The target is an N-acetyltransferase domain-containing protein from Thermoplasmatales.

Target sequence: MSVVVKKLVEEDAEIVQEIATASWNFTYKGIYDYEYIEHWLTDHYSLEGIKKDLRKSLSEDGLLFLGAFTDSLCVGFMECKFSHGEADLLRLYVRPEKVGQGYGKALLQHAENLFVKHSIKKCILEVNLKNSRAIIFYKNFGFRITEIRDDDYLMVKDYQTF

Starting nanobody, numbered sequentially along the chain: EVQLVESGGGVVQPGGSLRLSCVASRITVSKDIMAWYRQTPGNQRDWLATIQIDGLEIYADSVKGRFTVSRDNAKNTVYLQMNSLRPEDTALYYCRDFQYSYWGQGTLVTVSS

In silico complex, binder last:
Amino acid sequence: MSVVVKKLVEEDAEIVQEIATASWNFTYKGIYDYEYIEHWLTDHYSLEGIKKDLRKSLSEDGLLFLGAFTDSLCVGFMECKFSHGEADLLRLYVRPEKVGQGYGKALLQHAENLFVKHSIKKCILEVNLKNSRAIIFYKNFGFRITEIRDDDYLMVKDYQTF
Amino acid sequence: EVQLVESGGGVVQPGGSLRLSCVASRITVSKDIMAWYRQTPGNQRDWLATIQIDGLEIYADSVKGRFTVSRDNAKNTVYLQMNSLRPEDTALYYCRDFQYSYWGQGTLVTVSS
């Protein structure tokens, strides 16, 4: 497996937008209607908004924006933030044609190594109740469901520190 | 209109078992995400278990290993099998659908020695 996980830079914003657009349309087809998906992508994955987050992740502690690369192609990304011993996994998406090939696992494993360095005790995420693939993925990675908020499961993984 | 009717509650001793039923009308339980909650006086409803459309069962930590959610599609019914009951399981138990967000009226479970 020739996977490289590394921090993304501002110049990666277009590829992030491309992956997000493809992944949202693939993942949420049949969960959200088309207009909702389009609105969400416009509001939360604008090119300038992505660039801002990438700049912030490179200049500040507590925001992590990672990409997974194979053969110099970015095939997935994740974004998380951490403060006060907790990490919030905000986004994790892999190109639809690359799902199930270990790239999401590689991203999350890399982030967890950084969590240990930052003394993170807990990682929290939300996943739509109908997103069965993601639920199974996070459960297999050791997350447990603790709560339902609206149409999402709240999932938590606890870490032991040395 | 959608109607969810819970039944099977009652009084049991600690360590006992009960099976709750939720009979649905005007929805199809196999095409919906169905869940069980419970509520004690003065508190918000606590999520207990979910059965997904594909049959995946998901449990809150407080009931994992003691409670089992299931469904019978021919009877359009969802069940909650409760084993090893404890006094803290005393509550009003509700079923819920996520397609339309209807709630049943609840069935009371009392666990007392």

All structures and effects on binding here are computed, and none has been tested experimentally.

## Step 1: Thr50Asn and Asp54Arg

Problem: In the binder's CDR2, Thr50 rests against target Tyr153, and Asp54 grazes target Ser132. If I introduce Thr50Asn and Asp54Arg, does predicted binding go down?

Solution: Yes, it drops, so the starting design remains our reference, the best so far. The variant has no reliable pose to show which substitution is responsible.

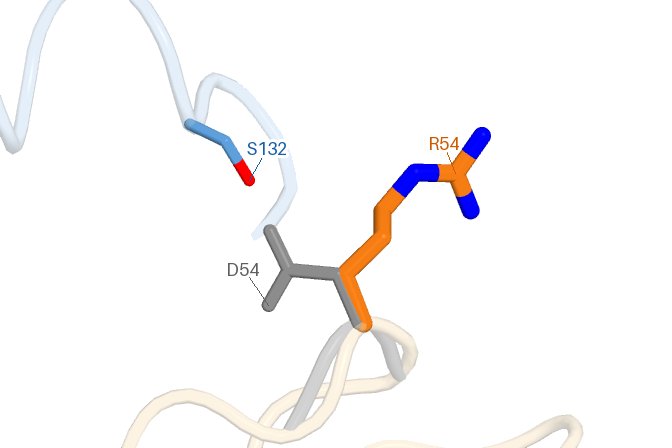
Asp54Arg near target Ser132, overlaid on the earlier pose, with the old side chain gray, the new one orange and the target blue. Throughout, dashed lines are the polar contacts of just the one model drawn; some don't hold up in repeat predictions, and the text doesn't count them.

## Step 2: Gln52His

Problem: Gln52 in CDR2 hydrogen-bonds to the target's Tyr153 and Leu129 backbone. Where does Gln52His land relative to the reference?

Solution: Above it in the predictions, becoming the new reference. Histidine keeps both bonds and also packs against both residues, while binder Ile58 gains contact with target Lys139. The ring probably adds a snug surface without sacrificing polar partners.

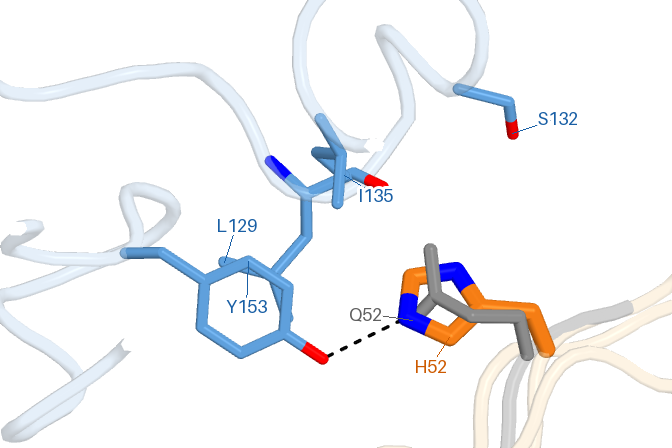
Gln52His among target Leu129, Ser132, Ile135 and Tyr153.

## Step 3: Thr50Ser and Phe98Tyr

Problem: Binder Thr50 now hydrogen-bonds to target Tyr153, and Phe98 in CDR3 lies against target Leu129 and Ile148. Does Thr50Ser with Phe98Tyr outperform the reference?

Solution: No, it is predicted to underperform badly, with no dependable pose. Either losing a methyl group or adding a hydroxyl beside hydrophobic residues could be the cause.

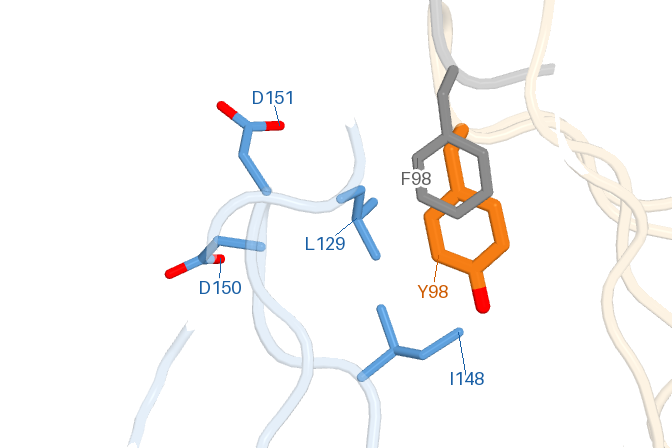
Phe98Tyr with target Leu129, Ile148, Asp150 and Asp151.

## Step 4: Thr50Met

Problem: Thr50Met alone replaces the threonine that touches and bonds to target Tyr153. Would this be a stronger or weaker candidate?

Solution: Much weaker, the prediction suggests, and no convincing complex emerges. Methionine lacks the hydroxyl and may be too long for this space.

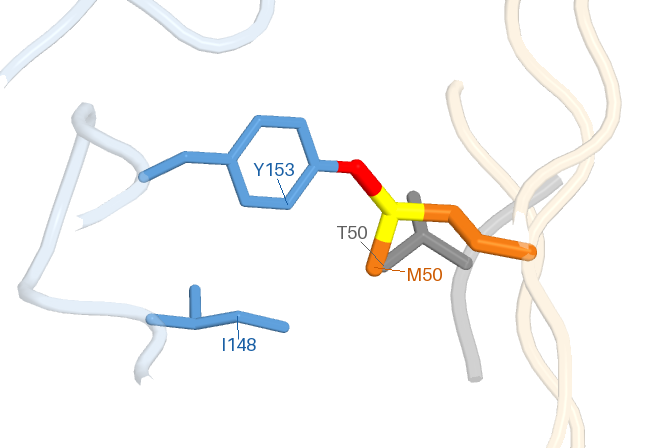
Thr50Met beside target Ile148 and Tyr153.

## Step 5: Thr50Ala and Ile58Arg

Problem: Binder Thr50 and Ile58 share target Tyr153, and Ile58, also in CDR2, meets target Lys139 and Ile145. Do Thr50Ala and Ile58Arg make a better or worse binder?

Solution: A far worse predicted binder, whose placement is uncertain. Arginine may suit a hydrophobic patch beside a lysine poorly, though alanine could contribute too.

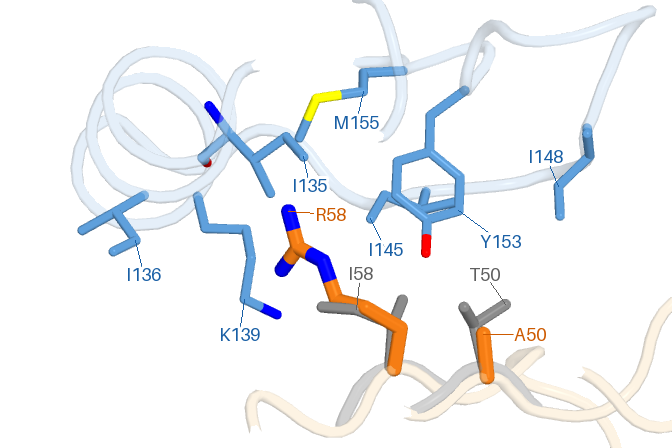
Ile58Arg and Thr50Ala overlaid on the earlier pose, near target Lys139, Ile145 and Tyr153.

## Step 6: Thr50Gly and Ile58Thr

Problem: Thr50Gly and Ile58Thr shrink the same two neighbors of target Tyr153. Is that positive, negative or null for predicted affinity?

Solution: Null, most likely, so the reference stays. Gly50 makes no lasting contact, but Thr58 touches target Ile145 and hydrogen-bonds to Tyr153, perhaps replacing the lost bond. Binder Asp54 also bonds to target Ser132, and binder Leu56 reaches target Ile135 and Ile136.

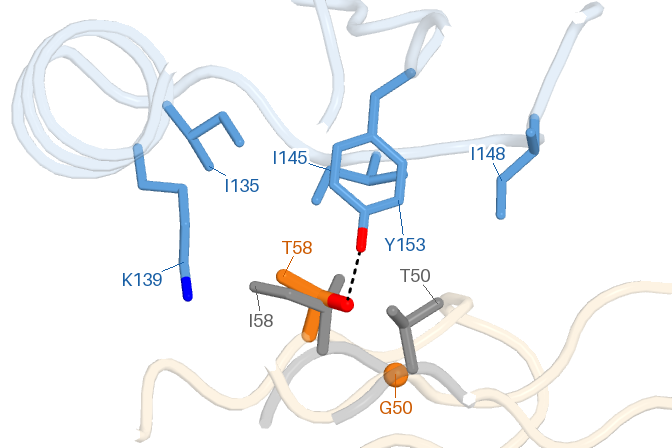
Ile58Thr and Thr50Gly near target Ile145, Ile148 and Tyr153.

## Step 7: Ile58Leu and Phe98Pro

Problem: Binder Ile58 contacts target Lys139, Ile145 and Tyr153, while Phe98 covers target Leu129 and Ile148. If I introduce Ile58Leu and Phe98Pro, does modeled binding fall?

Solution: Yes, it falls. Both positions keep their partners, and Leu58 adds target Ile135. However, binder His52 loses its packing against target Leu129, and binder Lys64 approaches the similarly charged target Lys139. Proline may be a poor substitute for a broad aromatic ring, but this pair cannot establish that.

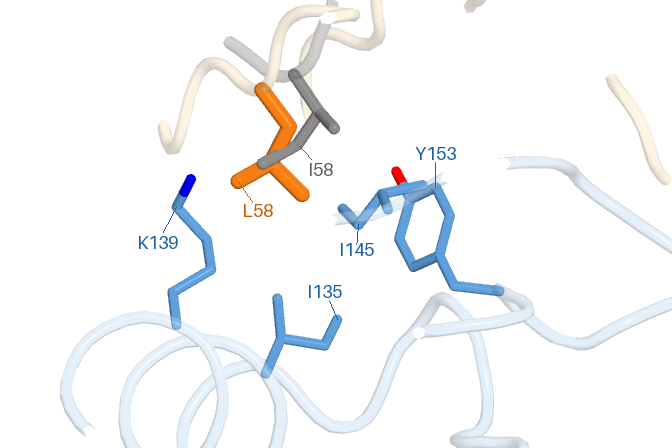
Ile58Leu among target Ile135, Lys139, Ile145 and Tyr153.

## Step 8: Asp54Glu and Phe98Lys

Problem: Binder Asp54 skims target Ser132, and Phe98 leans on target Leu129 and Ile148. Where does Asp54Glu with Phe98Lys land?

Solution: Far below the reference, with no trustworthy computed pose. Placing a charge against two hydrophobic residues is a plausible cause, although the longer glutamate may also matter.

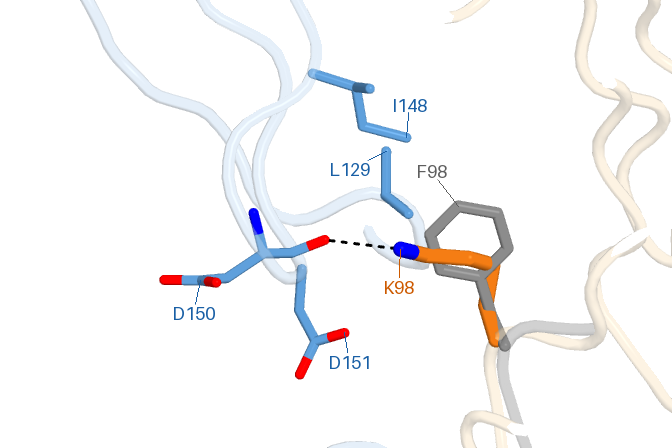
Phe98Lys with target Leu129, Ile148, Asp150 and Asp151.

## Step 9: Gln99Asn and Ser101Lys

Problem: Neither Gln99 nor Ser101 in CDR3 consistently touches the target. Does Gln99Asn with Ser101Lys outperform the reference?

Solution: Yes, it is predicted to, and both substitutions carry forward. Lys101 forms a salt bridge with target Asp151, and Asn99 brushes target Lys130. The charge pair is the likelier source of the gain, which comes despite binder His52 losing its packing against target Leu129.

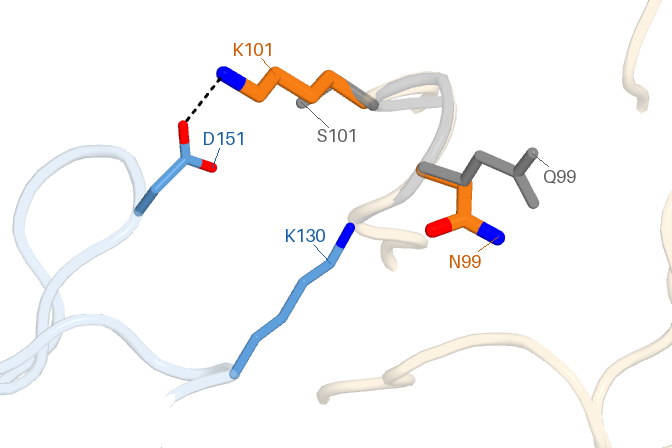
Ser101Lys and Gln99Asn near target Lys130 and Asp151.

## Step 10: His52Tyr

Problem: Binder His52 sits against target Tyr153 and hydrogen-bonds to it. Would His52Tyr be a stronger or weaker candidate?

Solution: Much weaker, it seems, as modeling finds no clear binding position. The larger ring probably cannot fit while preserving the hydrogen bond.

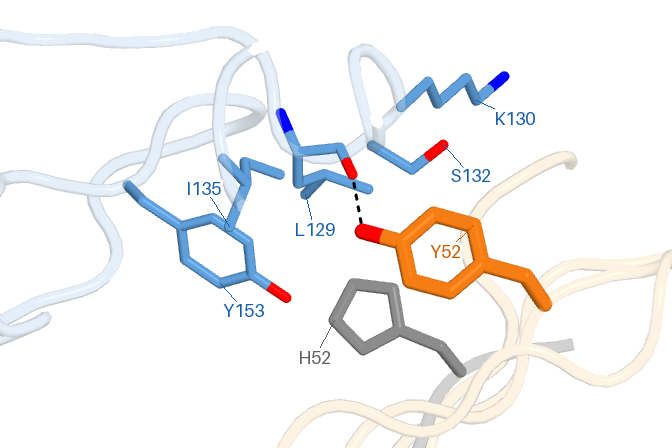
His52Tyr among target Leu129, Ser132 and Tyr153.

## Step 11: Asn99Ile and Lys101Ala

Problem: Binder Asn99 grazes target Lys130, and Lys101 pairs with target Asp151. Do Asn99Ile and Lys101Ala make a better or worse binder?

Solution: A worse one, by prediction. Ile99 remains peripheral, and Ala101 loses the salt bridge. Binder Arg96 pairs with Asp151 instead, but binder Trp47 and Phe98 each lose a contact, suggesting that this arrangement costs some packing.

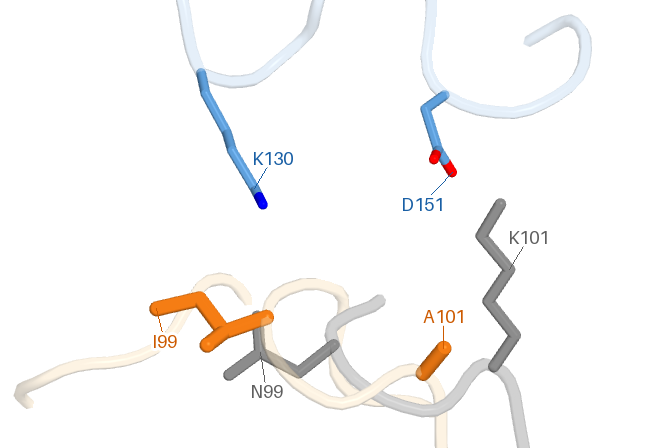
Asn99Ile and Lys101Ala near target Lys130 and Asp151.

## Step 12: Ile58Phe and Lys101Asp

Problem: Binder Ile58 meets target Lys139, Ile145 and Tyr153, while Lys101 bridges to target Asp151. Are Ile58Phe and Lys101Asp together positive, negative or null for computed affinity?

Solution: Negative, most likely. Phe58 adds target Ile135, but the salt bridge disappears and binder Lys64 nears target Lys139. The electrostatic costs may outweigh the extra packing.

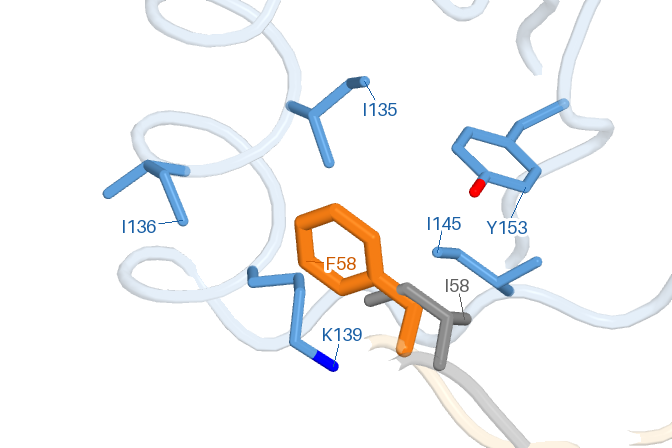
Ile58Phe among target Ile135, Lys139, Ile145 and Tyr153.

## Step 13: Ile58Val

Problem: If I introduce Ile58Val, trimming one carbon from the side chain facing target Lys139, Ile145 and Tyr153, does predicted binding go down?

Solution: No, it holds steady, and the reference keeps isoleucine. Valine reaches the same residues, so that carbon appears dispensable.

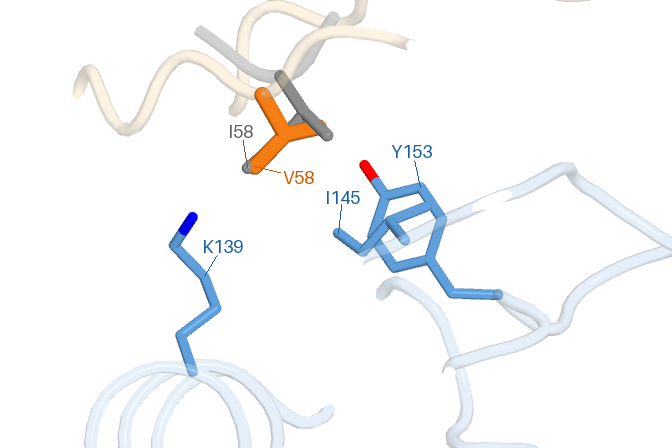
Ile58Val beside target Lys139, Ile145 and Tyr153.

## Step 14: Ile33Ala

Problem: Ile33 in CDR1 nestles against target Leu129. Where does Ile33Ala land relative to the reference?

Solution: Far below it in the predictions, without a settled pose. Alanine is probably too short to maintain an important hydrophobic contact.

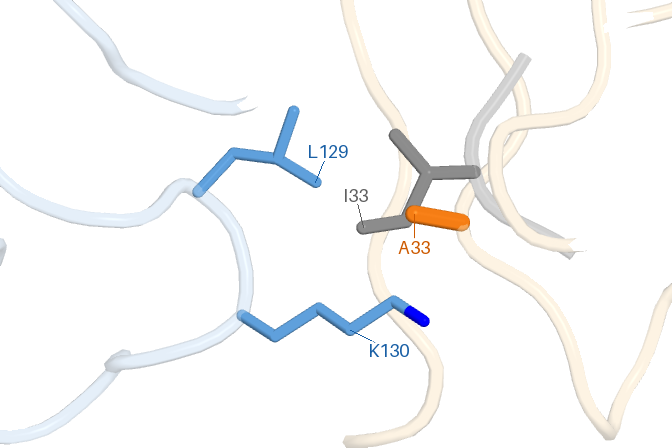
Ile33Ala beside target Leu129 and Lys130.

## Step 15: Ile53Pro and Ile58Leu

Problem: In CDR2, Ile53 has no regular target partner, while Ile58 touches target Lys139, Ile145 and Tyr153. Does Ile53Pro with Ile58Leu outperform the reference?

Solution: Yes, it is expected to, and it becomes the reference. Leu58 adds target Ile135 and binder Asp54 hydrogen-bonds to target Ser132, although binder Lys64 approaches target Lys139. Pro53 has no stable contact but may shape the loop. Leu58 also appeared in the losing pair of step 7, so neither substitution earns sole credit.

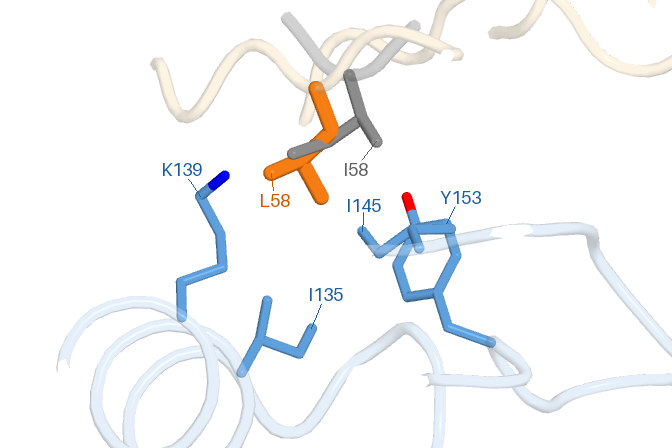
Ile58Leu with target Ile135, Lys139, Ile145 and Tyr153.

## Step 16: Leu58Glu and Lys101Leu

Problem: Binder Leu58 spans target Ile135, Lys139, Ile145 and Tyr153, and Lys101 pairs with target Asp151. Would Leu58Glu with Lys101Leu be a stronger or weaker candidate?

Solution: Much weaker, according to the prediction. Glu58 gains a salt bridge to target Lys139 but loses Ile135, and Leu101 only brushes target Asp151. Binder Thr50 and His52 each lose a hydrogen bond. One new charge pair apparently cannot repay these losses.

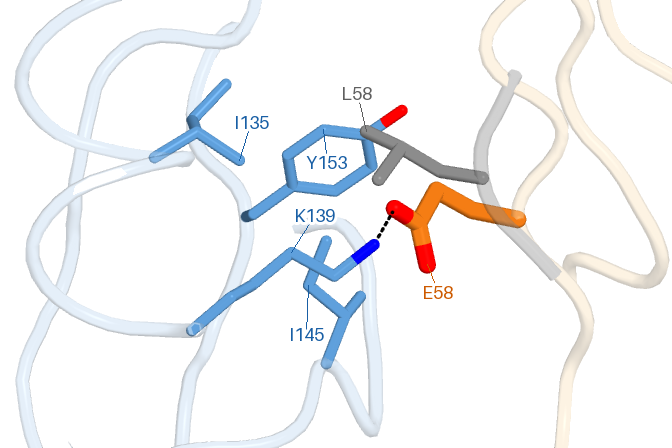
Leu58Glu among target Ile135, Lys139, Ile145 and Tyr153.

## What this target wants

The best design comes from step 15 and carries Gln52His, Ile53Pro, Ile58Leu, Gln99Asn and Ser101Lys. It is predicted to bind far better than the start, with moderate confidence in its modeled interface.

Final sequence: EVQLVESGGGVVQPGGSLRLSCVASRITVSKDIMAWYRQTPGNQRDWLATIHPDGLELYADSVKGRFTVSRDNAKNTVYLQMNSLRPEDTALYYCRDFNYKYWGQGTLVTVSS

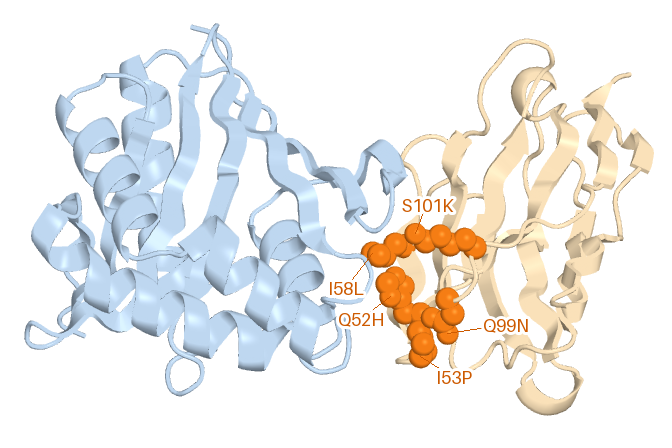
The final complex, with the target pale blue, the binder pale orange and the substituted side chains as orange spheres.

The predictions favor hydrophobic cover for target Leu129, Ile145 and Ile148, supplied by binder Ile33, Trp47, Leu58 and Phe98. Binder position 58 accepts several modestly sized, uncharged side chains. Target Tyr153 suits compact hydrogen-bonding partners: histidine at binder position 52 and threonine at 50, although Gly50 is tolerated alongside Thr58.

Around this core, the favored design pairs binder Lys101 with target Asp151, binder Asp61 with target Arg144, and binder Asp54 with target Ser132, next to a proline at binder position 53.

The predictions argue against alanine at binder position 33, methionine at 50 and tyrosine at 52. On the less direct evidence of paired substitutions, they also discourage placing a charge at 58, replacing Phe98 or giving up Lys101.